The target is tRNA(adenine(34)) deaminase from Micromonosporaceae.

Target sequence: MTPDELVGAALEAAEEGLAVGEQPIGAVVLLGDEFIGRAYTQERTSGRRLVHADLLAMMQADEALGWRRRPYPVRLAVSLEPCVMCLGAAMAMRVDECYFALESPSDGGAALAAAWRPSPDLPWFAPPKLFGGIRREESRSLFRRYCETAPESGARRWAQSLLTVSSPSTGP

Starting binder sequence: QRRPAPTVAYINLDDGDDEALTARVERHLRRGDVVILVPGPNSQEADEFRRRLSRIYNRAWELYRAAQ

A model of the two together, with the target as the first chain:
């Protein structure tokens, strides 16, 4: 599967979350080309702060993999840049590759990942390689739809801030 | 050696052909950068743009891993 297809699957999950009133964040985890996790964020429907799409998808993947040998890369795709918490989960379960659509400057983990230097005593606790901007405008569009229907709240204000992130410009 | 400041590298798809951009993405990966490909003023989000982005990422990642 290509990065485009991986993020496409995450966007489908995000749309399902949007349909039930969640912020439109979806995630998938693959072992090679096999889906082993799929979720949308459930903070609203569960009343829980930690039930992020990427964390839920990674928990499913972690259960599916256990301690077994991994003959293929573990790939995470998310409709939004993983937050700092979910980046930490990706390190802990040793995700190899992460593909994402829309950047999230206020809470995103990309800068932490770029700065992370693994300890020689725990060299596997390292960020995945991150690749962003895949189908960015589709993710932005989902957040725009969320903002059009969501009640005034901190979540809506945060989603509003995403509508202008990494917009095309006239030059570098 | 001093490490460069951490960076999220934005690479404009208008800046070169697939081979040149693949090499740039690989170079950023070697530096430890997070890479984000973006359209330029003359690009549009379209099926070809999306496929091109995926090809560049896949190829750059393959080259990076082969060099490790």
């Amino acid at each position: 599967m290509t990065p485009d297809e991986l993020v496409g699957a995450a966007l489908e999950a995000a749309e399902e979350g949007l349909a039930v009133g969640e912020q439109p964040i979806g995630a998938v985890v693959l072992l090679g080309d096999e889906f082993i996790g799929r979720a949308y964020t459930q903070e609203r429907t569960s009343g829980r702060r930690l039930v992020h799409a990427d964390l839920l998808a990674m928990m499913q993947a972690d259960e599916a993999l256990g301690w077994r040998r991994r003959p293929y890369p573990v790939r995470l795709a998310v409709s939004l840049e993983p937050c700092v918490m979910c980046l930490g989960a990706a390190m802990a379960m040793r995700v190899d590759e992460c593909y994402f659509a829309l950047e999230s400057p206020s809470d995103g983990g990309a800068a932490l990942a770029a700065a992370w230097r693994p300890s020689p005593d725990l060299p596997w606790f390292a960020p995945p390689k991150l690749f962003g901007g895949i189908r960015r405008e589709e993710s932005r569009s989902l957040f725009r739809r969320y903002c059009e229907t969501a009640p005034e709240s901190g979540a809506r204000r945060w989603a509003q801030s995403l509508l202008t992130v990494s917009s095309p410009s006239t030059g570098p | 050696q001093r490490r460069p400041a951490p960076t999220v590298a934005y690479i404009n798809l208008d800046d070169g052909d697939d081979e040149a951009l693949t090499a740039r993405v690989e170079r950023h990966l070697r530096r430890g950068d997070v890479v984000i490909l973006v359209p330029g003023p003359n690009s549009q989000e379209a099926d070809e743009f999306r496929r091109r982005l995926s090809r560049i990422y896949n190829r750059a990642w393959e080259l990076y891993r082969a060099a490790q």

All structures and outcomes here are computed rather than measured, with each effect inferred by comparing predicted complexes.

## Mutant 1: position 57

Given Y to H at position 57, predicted binding drops sharply relative to the parent (the best design so far, here the starting binder). In the binder's second helix, Y57 rests against target F131 and I134 and hydrogen-bonds to the backbone of target G132. The mutant has no reliable placement, perhaps because the shorter, more polar histidine cannot fill both roles.

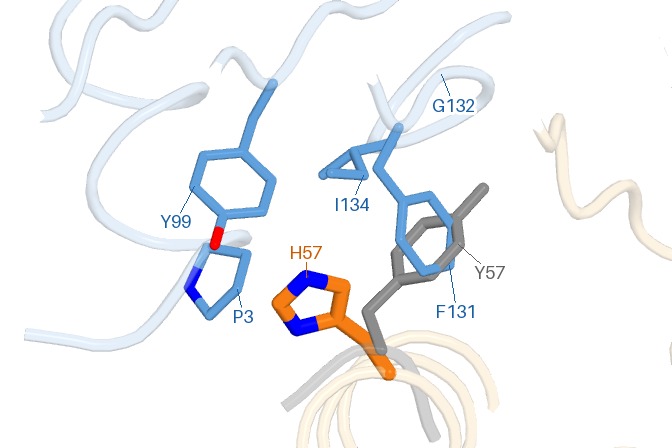
Y to H at position 57 beside target F131, G132 and I134, with the old side chain gray, the new one orange and target residues blue. These views use one predicted model apiece and draw its polar contacts as dashes; the description keeps to bonds found in a majority of the models.

## Mutant 2: position 58

The variant with N to G at position 58 is predicted to perform worse than the parent. Glycine gives up the contact with target P3, and hydrogen bonds from binder S54 and Y64 to target D4 and K129 also disappear. Its flexibility may additionally loosen the second helix.

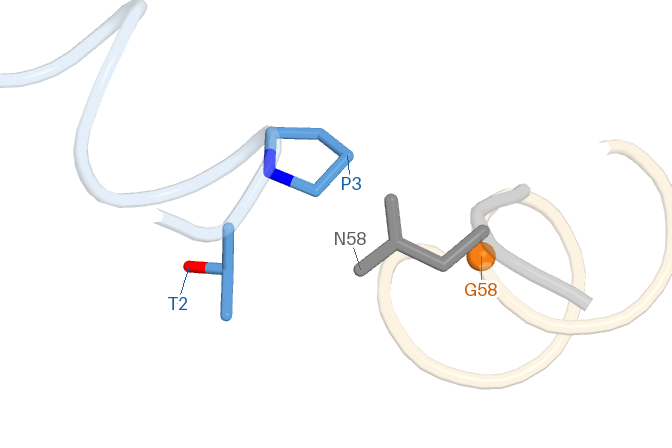
N to G at position 58 beside target T2 and P3.

## Mutant 3: position 65

If R to Y at position 65 is introduced, the binder is predicted to be a looser partner. Late in the second helix, R65 only grazes target P73 and E97, whereas tyrosine hydrogen-bonds to E97. Binder P39 and N58 also gain contacts, but binder S54 loses its bond to the target D4 backbone, which may outweigh these additions.

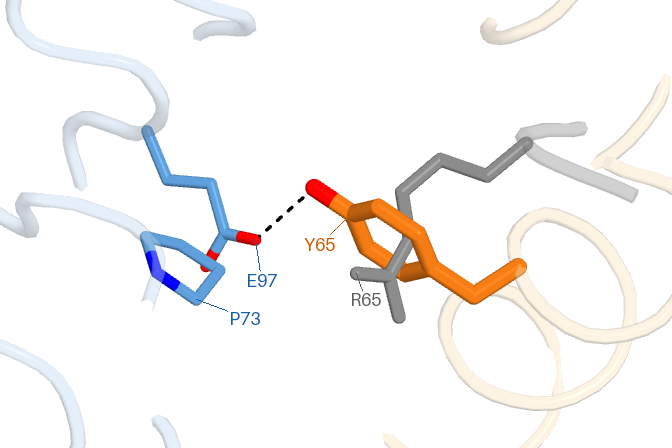
R to Y at position 65 beside target P73 and E97.

## Mutant 4: position 38

With V to L at position 38, predicted binding rises, and this mutant becomes the parent. Valine, in the binder's second strand, scarcely reaches target R136. The longer leucine settles against it, plausibly using the arginine's hydrocarbon stem as a nonpolar surface. Binder V34 also gains contact with target F100.

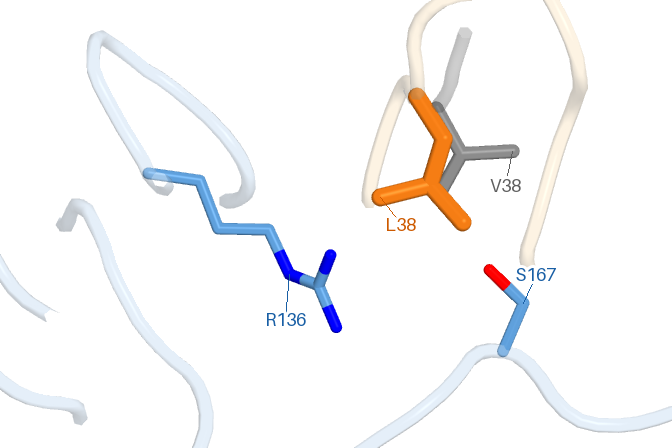
V to L at position 38 beside target R136 and S167.

## Mutant 5: position 64

The variant with Y to R at position 64 performs far worse than the parent in the prediction. Binder Y64 lies against target K129 and hydrogen-bonds to it, while arginine makes no lasting contact, probably because the two positive charges repel. Binder P6 also leaves target A114, and binder V35 loses its backbone bond to target L130.

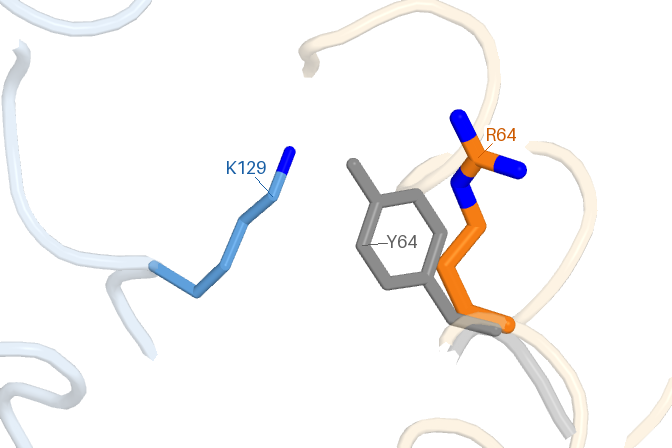
Y to R at position 64 beside target K129.

## Mutant 6: position 36

Introducing I to A at position 36 is expected to make the binder a much looser partner. From the second strand, I36 covers target F100 and G132, but alanine reaches only G132, likely leaving a hydrophobic gap. The backbone bond between binder L37 and target G132 is lost, as is the contact between binder V8 and target A110.

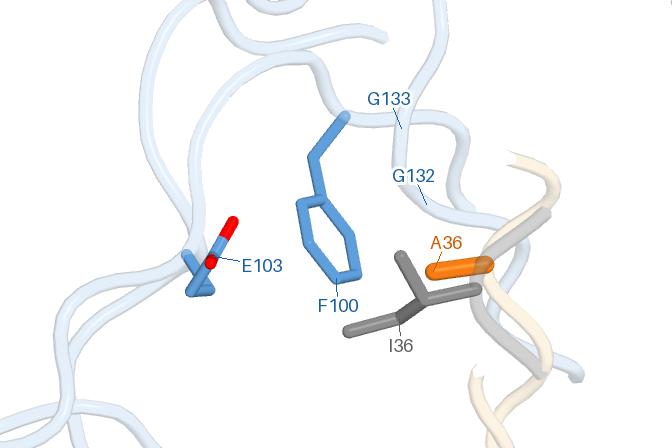
I to A at position 36 beside target F100, E103 and G132.

## Mutant 7: positions 36 and 57

Given I to H at position 36 and Y to F at position 57, predicted binding drops steeply, and the binder's placement becomes uncertain. Histidine brings a polar ring to the site beside target F100, while phenylalanine lacks the hydroxyl that bonds to target G132. Either could be responsible.

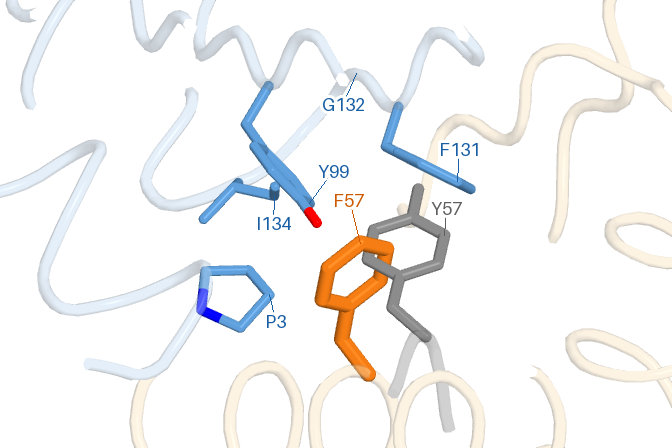
Y to F at position 57 beside target F131, G132 and I134.

## Mutant 8: position 53

The variant with L to Q at position 53 is predicted to outperform the parent and replaces it. Glutamine keeps this second-helix position against target I134 and adds a hydrogen bond to the target G133 backbone, apparently satisfying a polar group that leucine cannot. Binder Y10 also gains a hydrogen bond to target E103, although binder L37 loses its backbone bond to target G132.

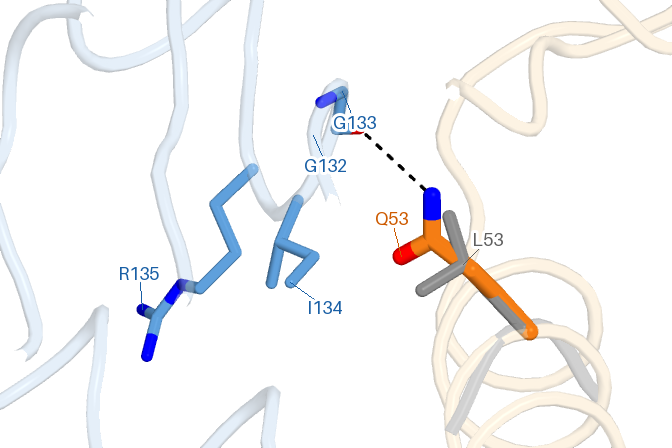
L to Q at position 53 beside target G133 and I134.

## Mutant 9: position 58

If N to E at position 58 is introduced, the binder is predicted to be an essentially unchanged partner, so the parent stays. Glutamate retains the contact with target P3 and extends to T2, but forms no salt bridge or hydrogen bond. The extra reach alone seems to add little.

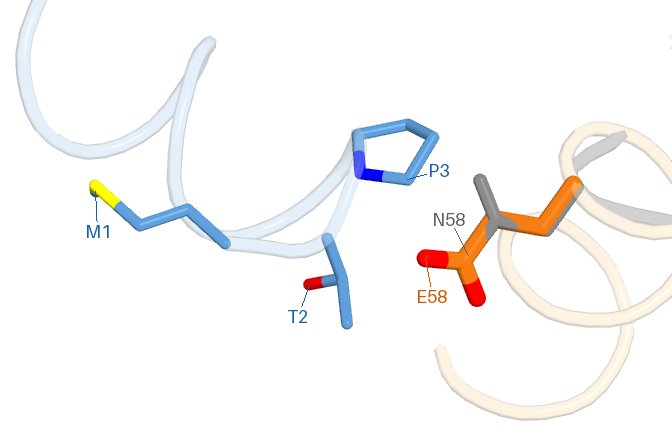
N to E at position 58 beside target M1, T2 and P3.

## Mutant 10: positions 50 and 58

With R to W at position 50 and N to G at position 58, predicted binding falls sharply, and no dependable arrangement emerges. In the second helix, binder R50 forms salt bridges with target D4 and E138 despite lying near target R135. Neutral tryptophan cannot replace them, but glycine at 58 was already unfavorable alone, so the loss cannot be assigned to one edit.

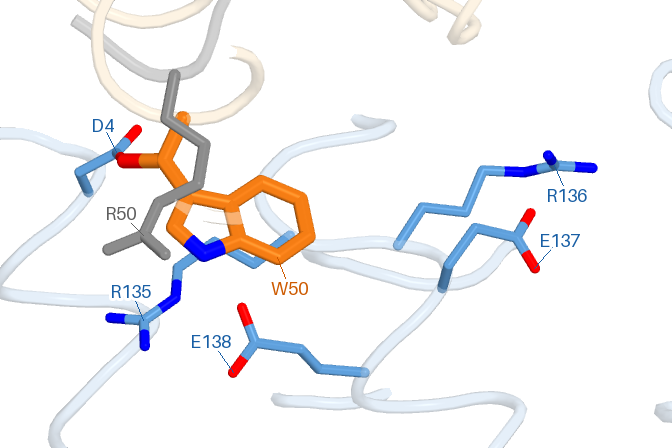
R to W at position 50 beside target D4, R135 and E138.

## Mutant 11: positions 46 and 58

The variant with A to T at position 46 and N to E at position 58 is predicted to perform better than the parent, and both edits are carried forward. Binder E58 again meets target T2 and P3. Because that edit alone was neutral, the gain points to threonine or to the combination. Neither residue at loop position 46 holds a contact with the target, so the contacts do not explain it.

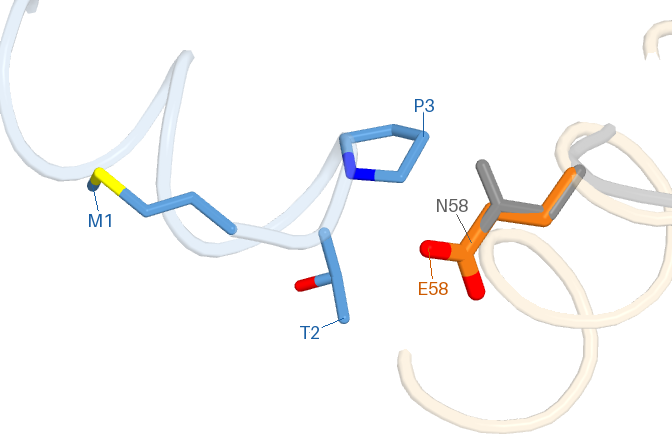
N to E at position 58 beside target M1, T2 and P3.

## Mutant 12: position 57

Introducing Y to H at position 57 into the current parent is expected to give a much looser partner. This time histidine is seen against target F131 and I134, but without the hydrogen bond to G132, and binder S54 slips off target P3. A ring alone appears insufficient without tyrosine's reach to the backbone.

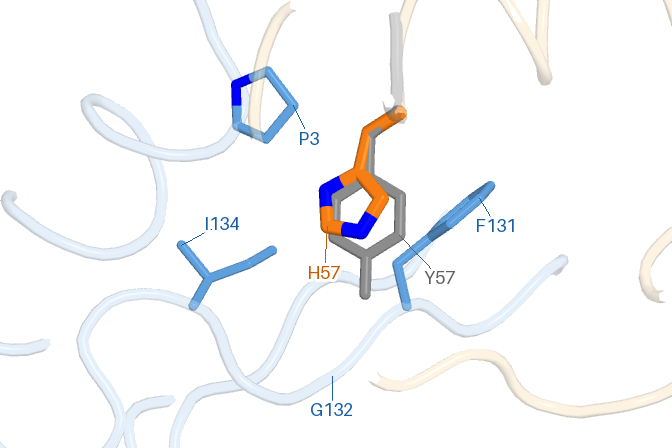
Y to H at position 57 beside target P3, F131, G132 and I134.

## Mutant 13: position 64

Given Y to D at position 64, predicted binding drops. Aspartate trades tyrosine's packing against target K129 for a salt bridge. The complementary charge is less costly than arginine was, but the lysine seems better served by a broad aromatic surface.

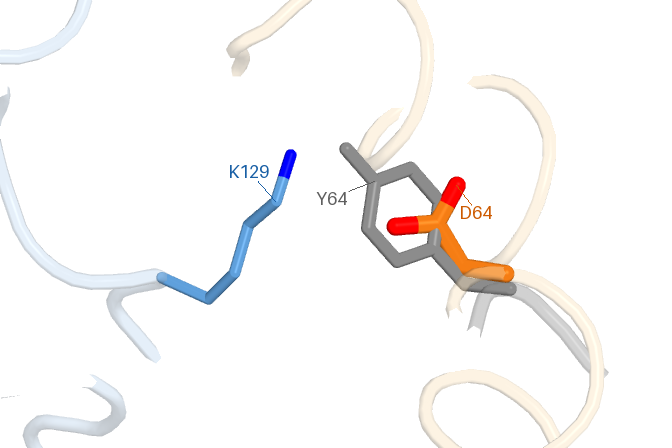
Y to D at position 64 beside target K129.

## Mutant 14: positions 26 and 29

The variant with E to D at position 26 and L to A at position 29 performs worse than the parent in the prediction. In the first helix, position 26 stays clear of the target, while A29 keeps both the backbone hydrogen bond to target K129 and the contact with F131. Binder V25, V35 and R65 even gain contacts. The contacts leave the decline unexplained, and neither edit is tested alone.

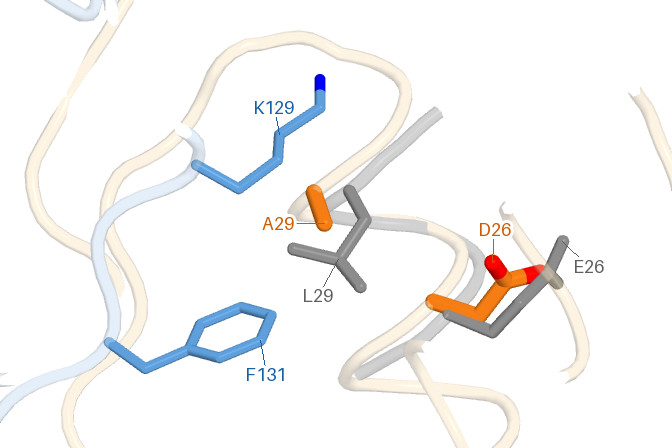
L to A at position 29 and E to D at position 26, with target K129 and F131.

## Mutant 15: position 54

If S to L at position 54 is introduced, the binder is predicted to be a far looser partner. Leucine still touches target P3 but cannot make serine's hydrogen bond to the target D4 backbone. Its bulk may also displace the binder, since binder L29 and V35 lose their bonds to target K129 and L130, and binder E58 leaves target T2.

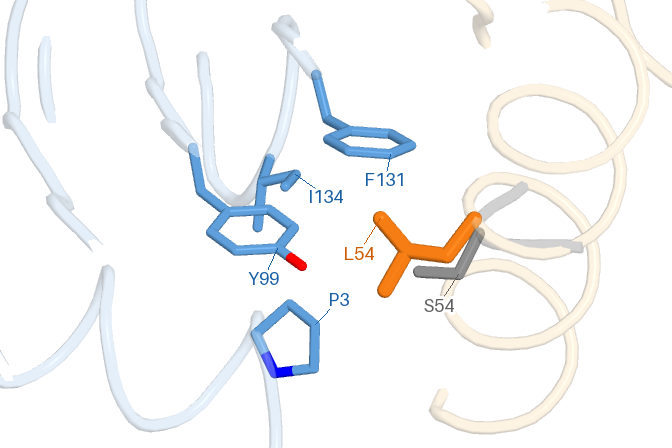
S to L at position 54 beside target P3, Y99, F131 and I134, with the old binder laid onto the new pose.

## Mutant 16: position 53

With Q to M at position 53, predicted binding drops. Methionine lies against target G133 and I134 but forfeits the hydrogen bond to G133. As with leucine, binder L37 bonds to target G132, while binder Y10 lacks its bond to target E103. Binder V34 also leaves target F100. Both comparisons suggest that glutamine's polar tip matters.

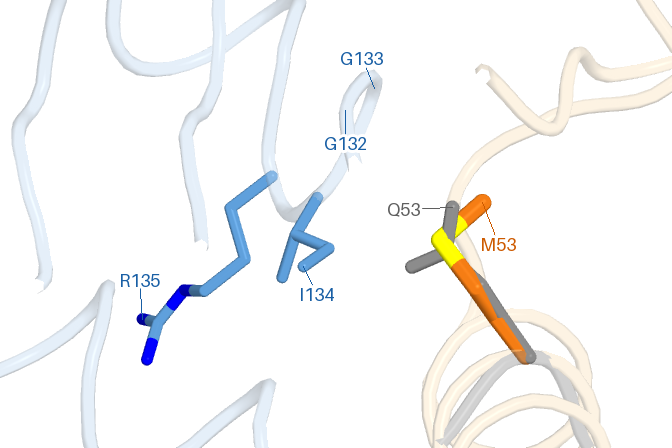
Q to M at position 53 beside target G133 and I134.

## Mutant 17: positions 50 and 54

The variant with R to Y at position 50 and S to V at position 54 is predicted to perform far worse than the parent and cannot be placed reliably. Tyrosine lacks the charge that pairs with target D4 and E138, and valine lacks the hydroxyl that bonds to the D4 backbone. Their separate effects are unresolved.

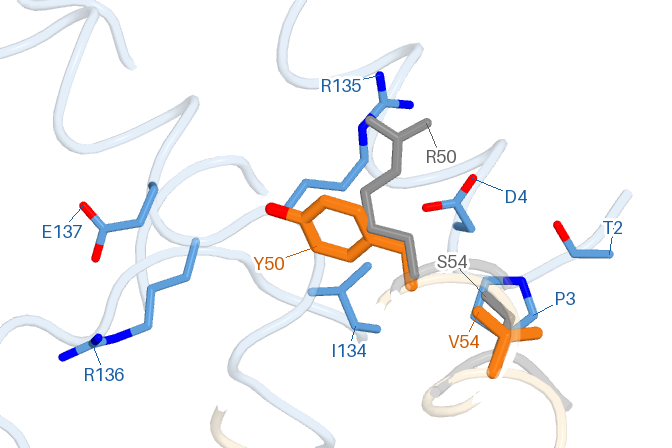
R to Y at position 50 and S to V at position 54, with target P3, D4 and R135.

## Final design and target preferences

The best design is mutant 11, which carries L38, T46, Q53 and E58. It is predicted to bind far better than the starting binder, with a confidently modelled interface.

Final binder sequence: QRRPAPTVAYINLDDGDDEALTARVERHLRRGDVVILLPGPNSQETDEFRRRQSRIYERAWELYRAAQ

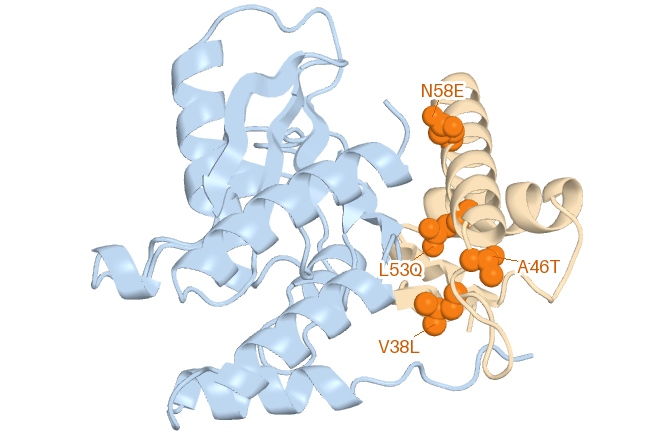
The final complex, with the target pale blue, the binder pale orange and side chains that differ from the start shown as orange spheres.

The predictions favor a binder strand that pairs through V35 with the backbone of target L130 and G132. Along it, they favor substantial hydrophobic side chains: binder I36 against target F100, and binder L38 against target R136.

On the second helix, they favor side chains that combine packing with hydrogen bonds to the target backbone: binder Q53 to G133, S54 to D4 and Y57 to G132. Binder Y64 suits target K129, and either N or E at position 58 covers target P3. Binder R50 bridges target D4 and E138, although it is only ever replaced alongside another edit. Binder W61, against target E97, K129 and F131, remains untested.

The predictions disfavor alanine at binder position 36, nonpolar residues at 53, hydrophobic bulk at 54, histidine at 57, glycine at 58, tyrosine at 65 and charge at 64, especially positive charge. Added contacts do not reliably help when existing packing or backbone hydrogen bonds are given up.